Substitutions in a minibinder against a GIN domain protein

The target is a putative auto-transporter adhesin head GIN domain-containing protein from a Bacteroidota bacterium.

Target sequence: MKLLTTTKIITMLVGLSILLSACESTGIKPSSNITIQDRTIEDYSGIEISTAFTVDVTFSATEEKIEIEANENLHAYIDVMKSGNNLVIKLKDNTNIQGNNTLKAHITTGNAIKEISVIDASVLTFNNRQDVINVELSLSGASKFSGAIVTNALIVYLDGASNAEIEGSADQMNINASGASTLGSYQMNVNDVICKLSGASQTSLTVIGSIDLTASEASVFMYKGDAQIVNLDLTGASKIVKVN

Starting binder, our first baseline: MKKSEFKKLAKEAAKALKESGNLNVAFDKFEEAFGDDYDEPLEVILASDDGVIIFPIKYKGEDYIATIDLDEEEE

The two are predicted to dock like this:
């Protein structure tokens, strides 16, 4: 076994500024009542959620709907649109909200979702399993995804303080994770994985076929299963942990 | 098992792992020596600090831990 140390540990400084520097007198004060508005967007194959929305998705062969749940006066500042093949849910640019608010969406769709992007402290949950040939999942900021995915190929990009809680299966999985991100669970069953980890990122997977791992800094790859390690490049304080 | 015997077993497991490149062979060594019925799932940890292997085992109320440098001579 040969370990090569070629890279210094990278300290990731996450400055969540902002938002708190806004002048309160210029922000939108959310109304007290919370209402639901329906939106109509069809024939999308991706979902992009940003600006601190909490979204859930139910996959249905017979129903298609998008319900936005928000403070009544905030609906006018919410974009629900199709950009390319993606359903996009976000606040309009330069929207400052003063104080506590509700920004939620409930999606029911028969579409196969192949591209998932969750950014800016947003949360996306799949309420039931999606079976699809290829999936790309991208999380950044302090975002979260939870769901069951059965796929042939799964590509995952994580950075910031993001968390992807995935279960199901993939024939092939390609992972790039950095920052203080977390991926896994042991209920995610993978045949072959290619994984690149840095920062303080962590994974937990069940791998049956092969593991190709490059890990640096304080990252940790944890796995169950009897996979063969076909490449292992650990530097810094990184680790691989097989759990029986 | 005595803790001194565990250190010797851990060195054998690390040698087998080094020769095969297969983390599973360490589990085979421990299962042969302890059997089964561990308090926690077995773990084998490879830490990048120049090939350090860590074997933490909890078995029937006892804690066993060994840290083996892969550059350490076994002959």
């Amino acid at each position: 076994m040969k370990l090569l140390t070629t890279t210094k540990i990278i300290t990731m400084l996450v400055g969540l500024s902002i938002l708190l520097s806004a002048c309160e007198s210029t922000g939108i004060k959310p109304s007290s009542n919370i209402t639901i508005q329906d939106r109509t967007i069809e024939d999308y194959s991706g979902i992009e959620i940003s600006t601190a929305f909490t979204v859930d998705v139910t996959f249905s062969a017979t129903e298609e709907k998008i319900e936005i749940e928000a403070n009544e006066n905030l609906h006018a500042y919410i974009d629900v649109m199709k950009s390319g093949n993606n359903l996009v849910i976000k606040l309009k640019d330069n929207t400052n909200i003063q104080g506590n608010n509700t920004l939620k969406a409930h999606i029911t769709t028969g579409n196969a979702i192949k591209e998932i992007s969750v950014i800016d402290a947003s949360v996306l949950t799949f309420n039931n399993r999606q079976d699809v040939i290829n999936v790309e999942l991208s999380l950044s900021g302090a975002s979260k995804f939870s769901g069951a995915i059965v796929t042939n190929a799964l590509i995952v990009y994580l950075d910031g303080a993001s968390n992807a809680e995935i279960e199901g299966s993939a024939d092939q999985m390609n992972i790039n994770a950095s920052g203080a991100s977390t991926l896994g669970s042991y209920q995610m069953n993978v045949n072959d994985v290619i994984c690149k980890l840095s920062g303080a990122s962590q994974t937990s997977l069940t791998v049956i076929g092969s593991i190709d791992l490059t890990a640096s800094e304080a990252s940790v790859f944890m796995y169950k299963g009897d996979a063969q390690i076909v490449n292992l490049d650990l530097t810094g304080a990184s680790k691989i942990v097989k759990v029986n | 098992m005595k803790k001194s015997e565990f250190k010797k077993l851990a060195k054998e497991a690390a040698k087998a792992l080094k020769e095969s490149g297969n983390l599973n062979v360490a589990f085979d060594k421990f299962e042969e020596a302890f059997g089964d019925d561990y308090d926690e799932p077995l773990e084998v940890i490879l830490a990048s600090d120049d090939g350090v292997i860590i074997f933490p085992i909890k078995y029937k109320g006892e804690d066993y831990i060994a840290t083996i440098d892969l550059d350490e001579e076994e002959e």

All structures and binding effects here are computed from modelled interfaces, not measured.

Before we order the binder with F27Y+L42V+A47S, should we expect binding to suffer?

Prediction: Yes, it suffers, and the starting design stays. In the baseline, F27 on helix 2 packs against target K242 and N244, loop residue L42 makes a backbone hydrogen bond with target N244, and A47 on strand 1 grazes target S238 and K239. The variant has no reliable pose, so no single substitution can be blamed.

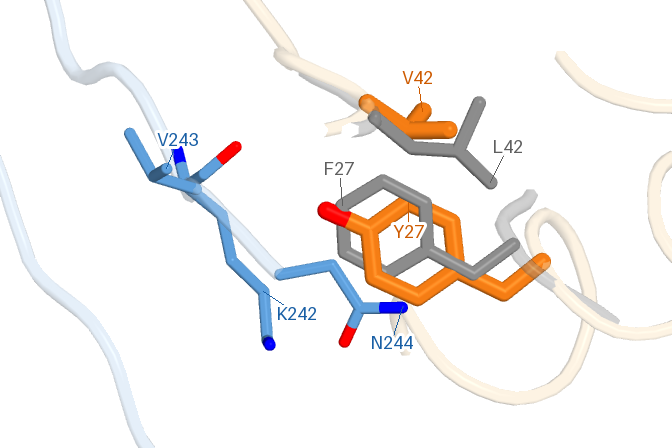
F27Y and L42V overlaid on the baseline pose near target K242, V243 and N244, with old side chains gray, new ones orange and target residues blue. Throughout, dashed lines are the polar contacts of just the one model drawn; the text follows the consensus of the predictions, so the two can differ.

Is L17Y+L23I+Y38F positive, negative or null for predicted affinity?

Prediction: Positive, most likely, and this becomes the baseline. On helix 2, I23 packs against target K242 as leucine did. Positions 17 in helix 1 and 38 in a loop have no lasting target contact before or after, so the contacts leave the gain unexplained.

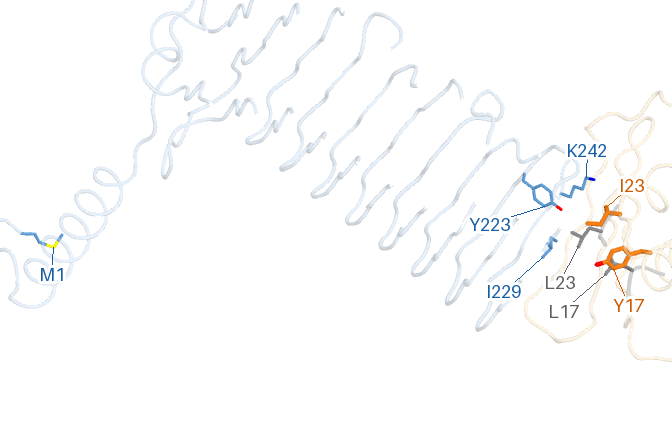
L23I and L17Y with target Y223, I229 and K242.

Is L42F+L46E+A47S expected to bind more tightly than the baseline?

Prediction: No, far less tightly, and it is dropped. Baseline L46, on strand 1, pairs its backbone with target I240 and packs against that side chain. Glutamate may fit this nonpolar spot poorly, but without a dependable pose its effect cannot be separated from the changes at L42, which bonds to target N244, and the marginal A47.

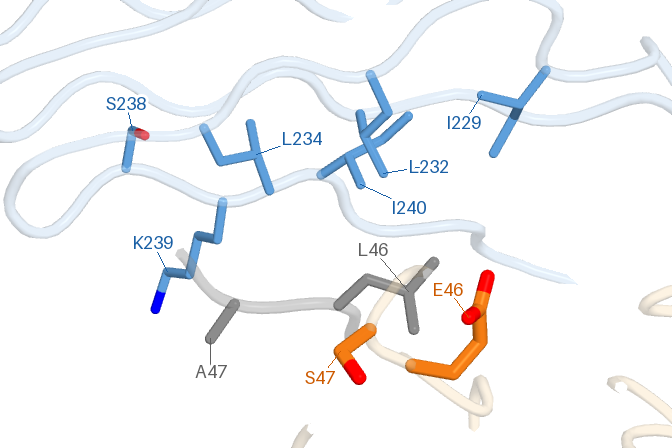
L46E and A47S overlaid on the baseline pose near target L234, K239 and I240.

Before we order F27H, should we expect it to hurt binding?

Prediction: Yes, badly, so F27 stays. Phenylalanine packs against target K242 and N244, whereas the histidine variant cannot be placed with confidence. In this baseline, a smaller, more polar ring apparently cannot replace that packing.

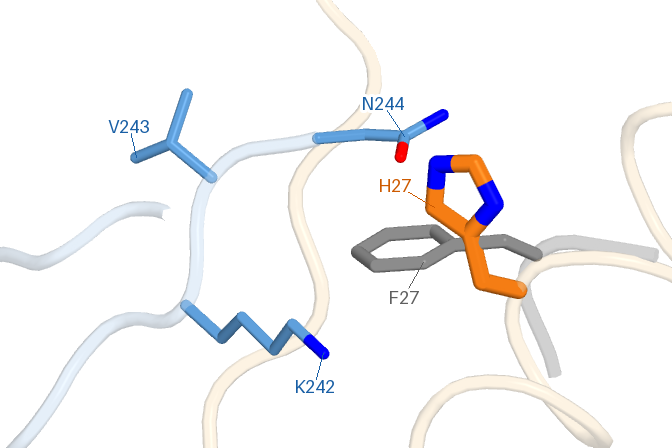
F27H overlaid on the baseline pose near target K242, V243 and N244.

How would you rate I57A for predicted affinity: positive, negative or null?

Prediction: Null, most likely, and the baseline is unchanged. Neither side chain at this strand 2 position makes steady contact with the target. Elsewhere, binder N24 trades a hydrogen bond to target D226 for packing, and binder E31 loses its bond to target N244, which suggests these bonds matter little here.

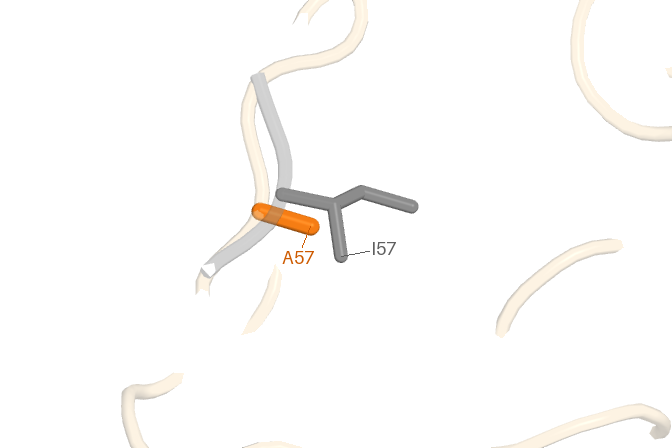
I57A, with no target residue close enough to draw.

Should F27L+I45F+L46V bind more tightly than the baseline in the model?

Prediction: No, much less tightly, and it is set aside. Baseline F27 rests on target K242 and N244, I45 on target K239 and V241, and L46 on target I240. All three stay hydrophobic, yet no convincing pose emerges, suggesting that size and shape matter at one or more of them.

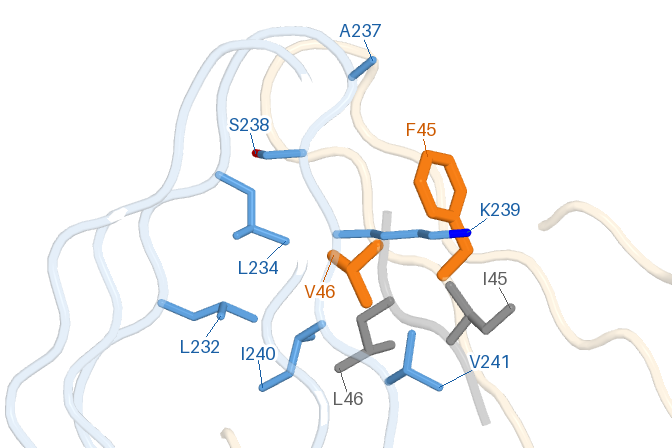
L46V and I45F overlaid near target K239, I240 and V241.

Before F27M+E31L+I45E goes on the order sheet, is it expected to hurt binding?

Prediction: No, it actually helps, and it becomes the baseline. M27 keeps the packing on target K242 and N244, while L31 on helix 2 packs against target N244 instead of hydrogen bonding to it. E45 still touches target V241 and now forms a salt bridge with target K239. Binder E43 also reaches target V243, and binder N24 swaps its bond to target D226 for packing. The charge pairing may contribute, but nothing isolates it.

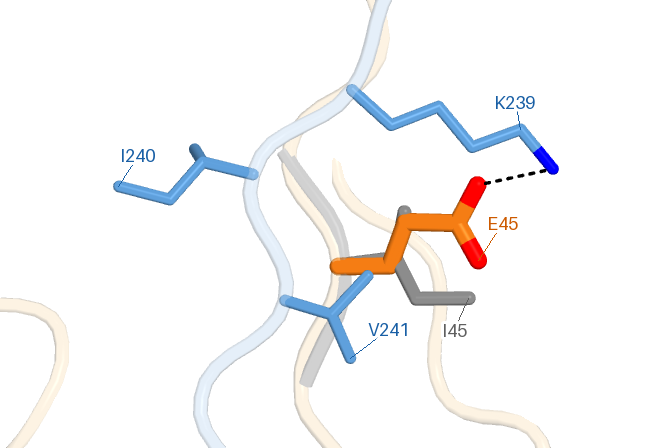
I45E with target K239, I240 and V241.

Would you call N24D+E45L+L46I positive, negative or null for predicted affinity?

Prediction: Negative, most likely, so it is not kept. On helix 2, D24 turns a hydrogen bond with target K242 into a salt bridge, but also puts negative charge beside target D226. L45 keeps target V241 and loses the bridge to target K239, while I46 retains leucine's contacts. Repulsion and the lost bridge are both plausible costs.

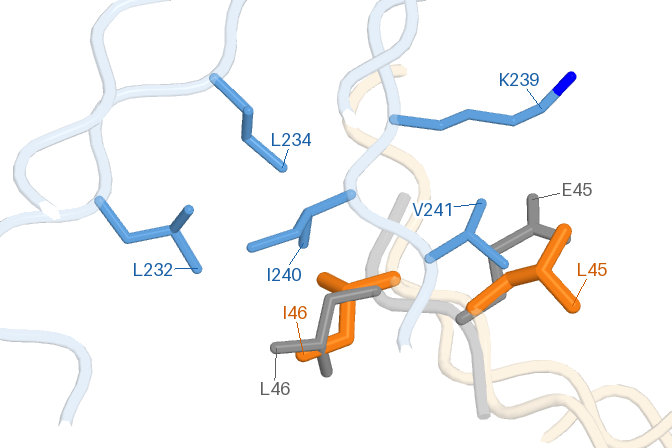
L46I and E45L with target K239, I240 and V241.

Is the I23Q variant expected to bind more tightly than the baseline?

Prediction: No, far less tightly, so I23 stays. Isoleucine packs against target K242, and glutamine yields no trustworthy pose. Lysine has a long hydrocarbon stem beneath its charge, which probably favors a nonpolar neighbor such as leucine or isoleucine.

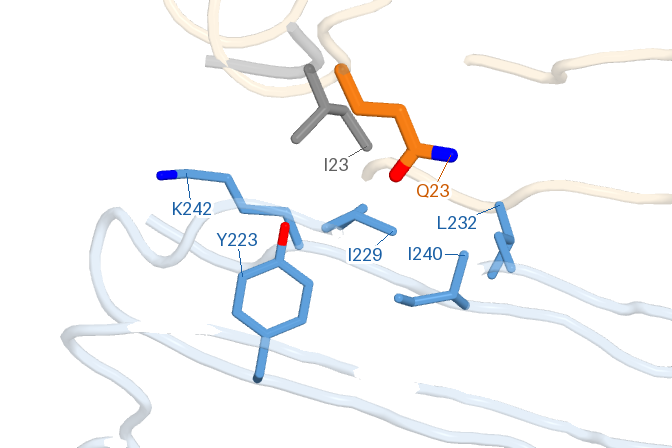
I23Q overlaid on the baseline pose near target I229, I240 and K242.

Before we order N24F+L46A+S48E+D49G, should we expect weaker binding?

Prediction: Yes, much weaker, and the baseline stands. Phenylalanine cannot make N24's hydrogen bond to target K242, and alanine offers little of L46's packing on target I240. In the following loop, S48 hydrogen bonds with the target backbone at L234, G236 and S238, while D49 only brushes target G236. With no reliable pose, the cause remains open.

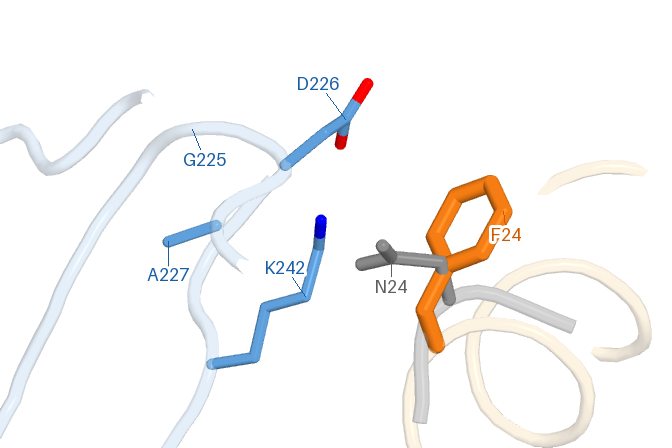
N24F overlaid on the baseline pose near target D226, A227 and K242.

Is I23T+E45Q+S48L positive, negative or null for predicted affinity?

Prediction: Strongly negative, most likely, and it is dropped. Threonine shrinks and polarizes the side chain facing target K242, glutamine removes the charge paired with target K239, and leucine removes serine's hydroxyl beside target L234 and G236. The complex is too uncertain to show which matters.

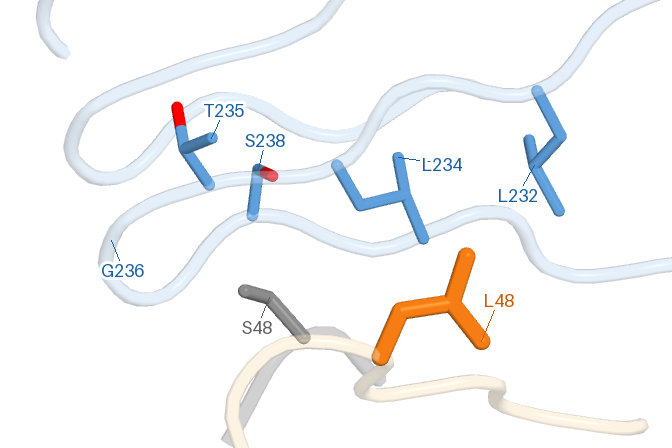
S48L overlaid on the baseline pose near target L232, L234 and G236.

Is S48L alone expected to bind more tightly than the baseline?

Prediction: Yes, more tightly, and it is carried forward. Serine's hydrogen bonds give way to leucine packing on target L232 and L234. Binder D49 now packs on target T235 and bonds to the backbone of target G236, though binder N24 leaves target D226. Covering nonpolar surface seems worth more here than serine's bonds. The previous design's loss therefore probably involves I23T, E45Q or both.

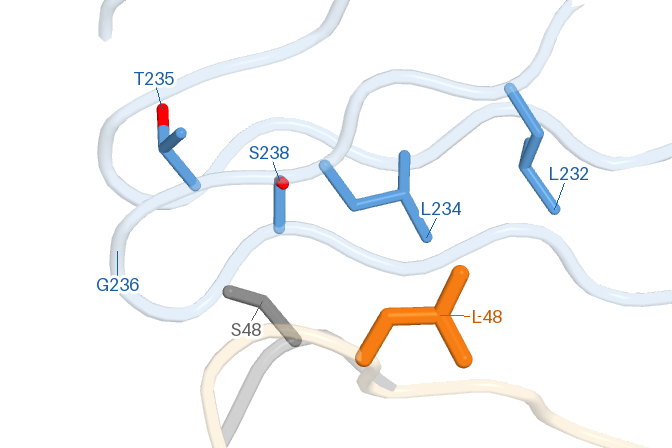
S48L with target L232, L234, T235 and G236.

Before we order Y17E+E43Q+L46K, should we expect binding to suffer?

Prediction: Yes, severely, and the baseline holds. Y17 has no steady target contact, E43 on strand 1 packs against target V241 and V243, and L46 lies on target I240. A charge beside that isoleucine is again a suspect, but the variant has no dependable pose and carries other changes.

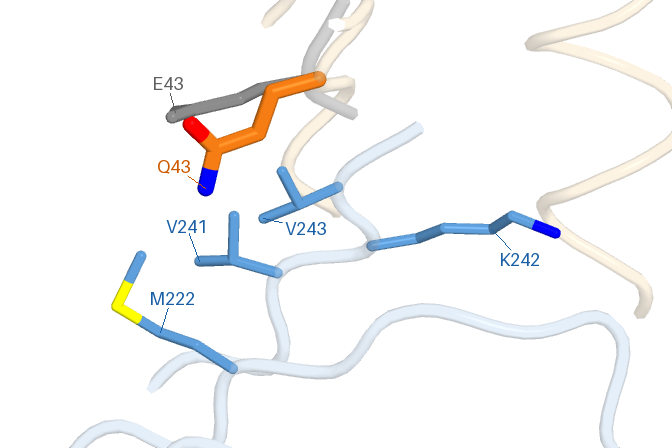
E43Q overlaid on the baseline pose near target V241, K242 and V243.

How would you rate D36E+P41D+L48I for predicted affinity?

Prediction: Strongly negative, most likely, so it is set aside. Loop residues D36 and P41 only skim the target near N244, whereas L48 packs on target L232 and L234. Isoleucine's earlier branch may spoil that fit, or losing proline may loosen the binder's loop. The pose is too uncertain to decide.

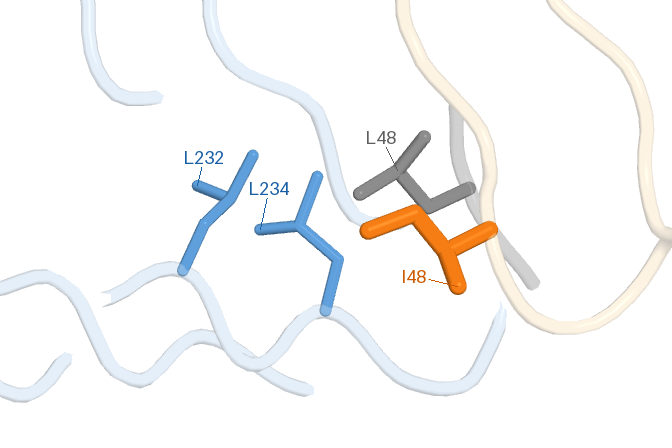
L48I with target L232 and L234.

Is M27H+A33L+E45I+D50E expected to bind more tightly than the baseline?

Prediction: Yes, more tightly, and it becomes the baseline. H27 packs on target K242 and N244 and adds a hydrogen bond to the latter, losing methionine's contact with target V243. I45 trades the salt bridge for packing on target K239 and keeps target V241. Loop residue E50 reaches target A237, where aspartate only grazed target G236, and position 33 on helix 2 remains without steady contact. Binder I23 gains target I240, and binder N24 bonds to target Y223 and the A227 backbone.

Credit cannot be divided among the substitutions. Still, the salt bridge appears dispensable, and histidine's earlier poor showing at 27 suggests that its fit depends on the rest of the binder.

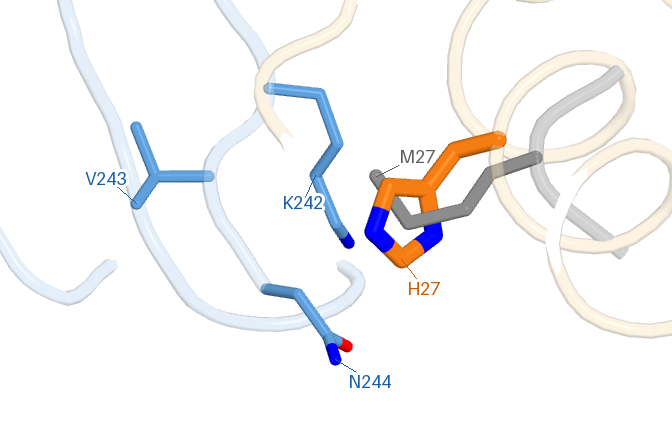
M27H with target K242, V243 and N244.

Before we order L42Q, should we expect it to hurt binding?

Prediction: Yes, badly, so L42 stays. Its backbone hydrogen bond with target N244 disappears, and Q42 has no lasting target contact. Binder H27 also loses its bond to target N244, while binder A47 and D49 lose packing on target K239 and G236. Glutamine has the same backbone, so leucine's side chain probably helps hold the binder in shape for pairing.

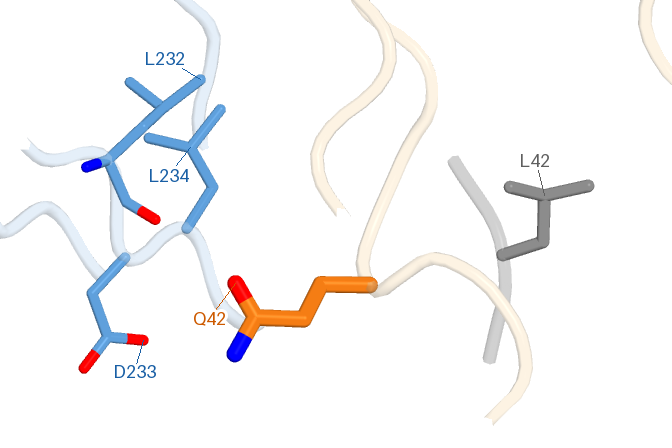
L42Q, with the baseline binder overlaid on the new pose, near target L232, D233 and L234.

The best design overall carries L17Y+L23I+F27H+E31L+A33L+Y38F+S48L+D50E, with position 45 back at isoleucine. It has a confident modelled interface and is predicted to bind far better than the start.

Final sequence: MKKSEFKKLAKEAAKAYKESGNINVAHDKFLELFGDDFDEPLEVILALDEGVIIFPIKYKGEDYIATIDLDEEEE

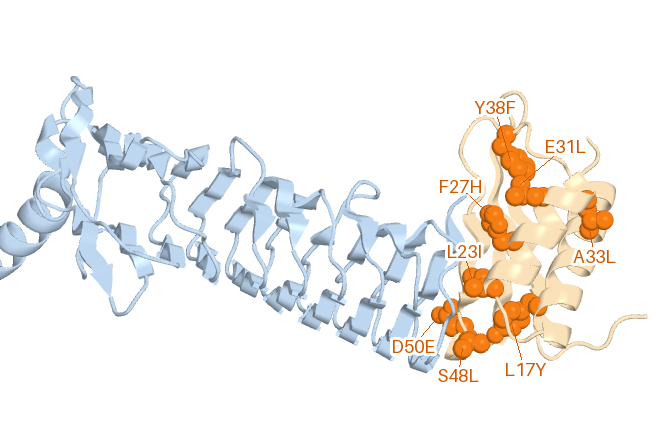
The final complex, with the target pale blue, the binder pale orange and side chains that differ from the start as orange spheres.

For this target, the predictions favor backbone pairing of binder L42, V44 and L46 with target N244, K242 and I240. They favor leucine at 42, at 46 against target I240, and at 48 against target L232 and L234. Position 45 takes isoleucine or glutamate over target K239 and V241. On helix 2, they favor a nonpolar side chain at 23 against target K242, and asparagine at 24 for hydrogen bonding. Position 27 needs to pack on target K242 and N244, as phenylalanine, methionine or, in a suitable background, histidine does.

The clearest substitutions to avoid are glutamine at 23 and 42, each predicted to be very costly alone. Charge or reduced bulk at 46, isoleucine at 48 and aspartate at 24 beside target D226 also deserve caution, though they appear only alongside other changes.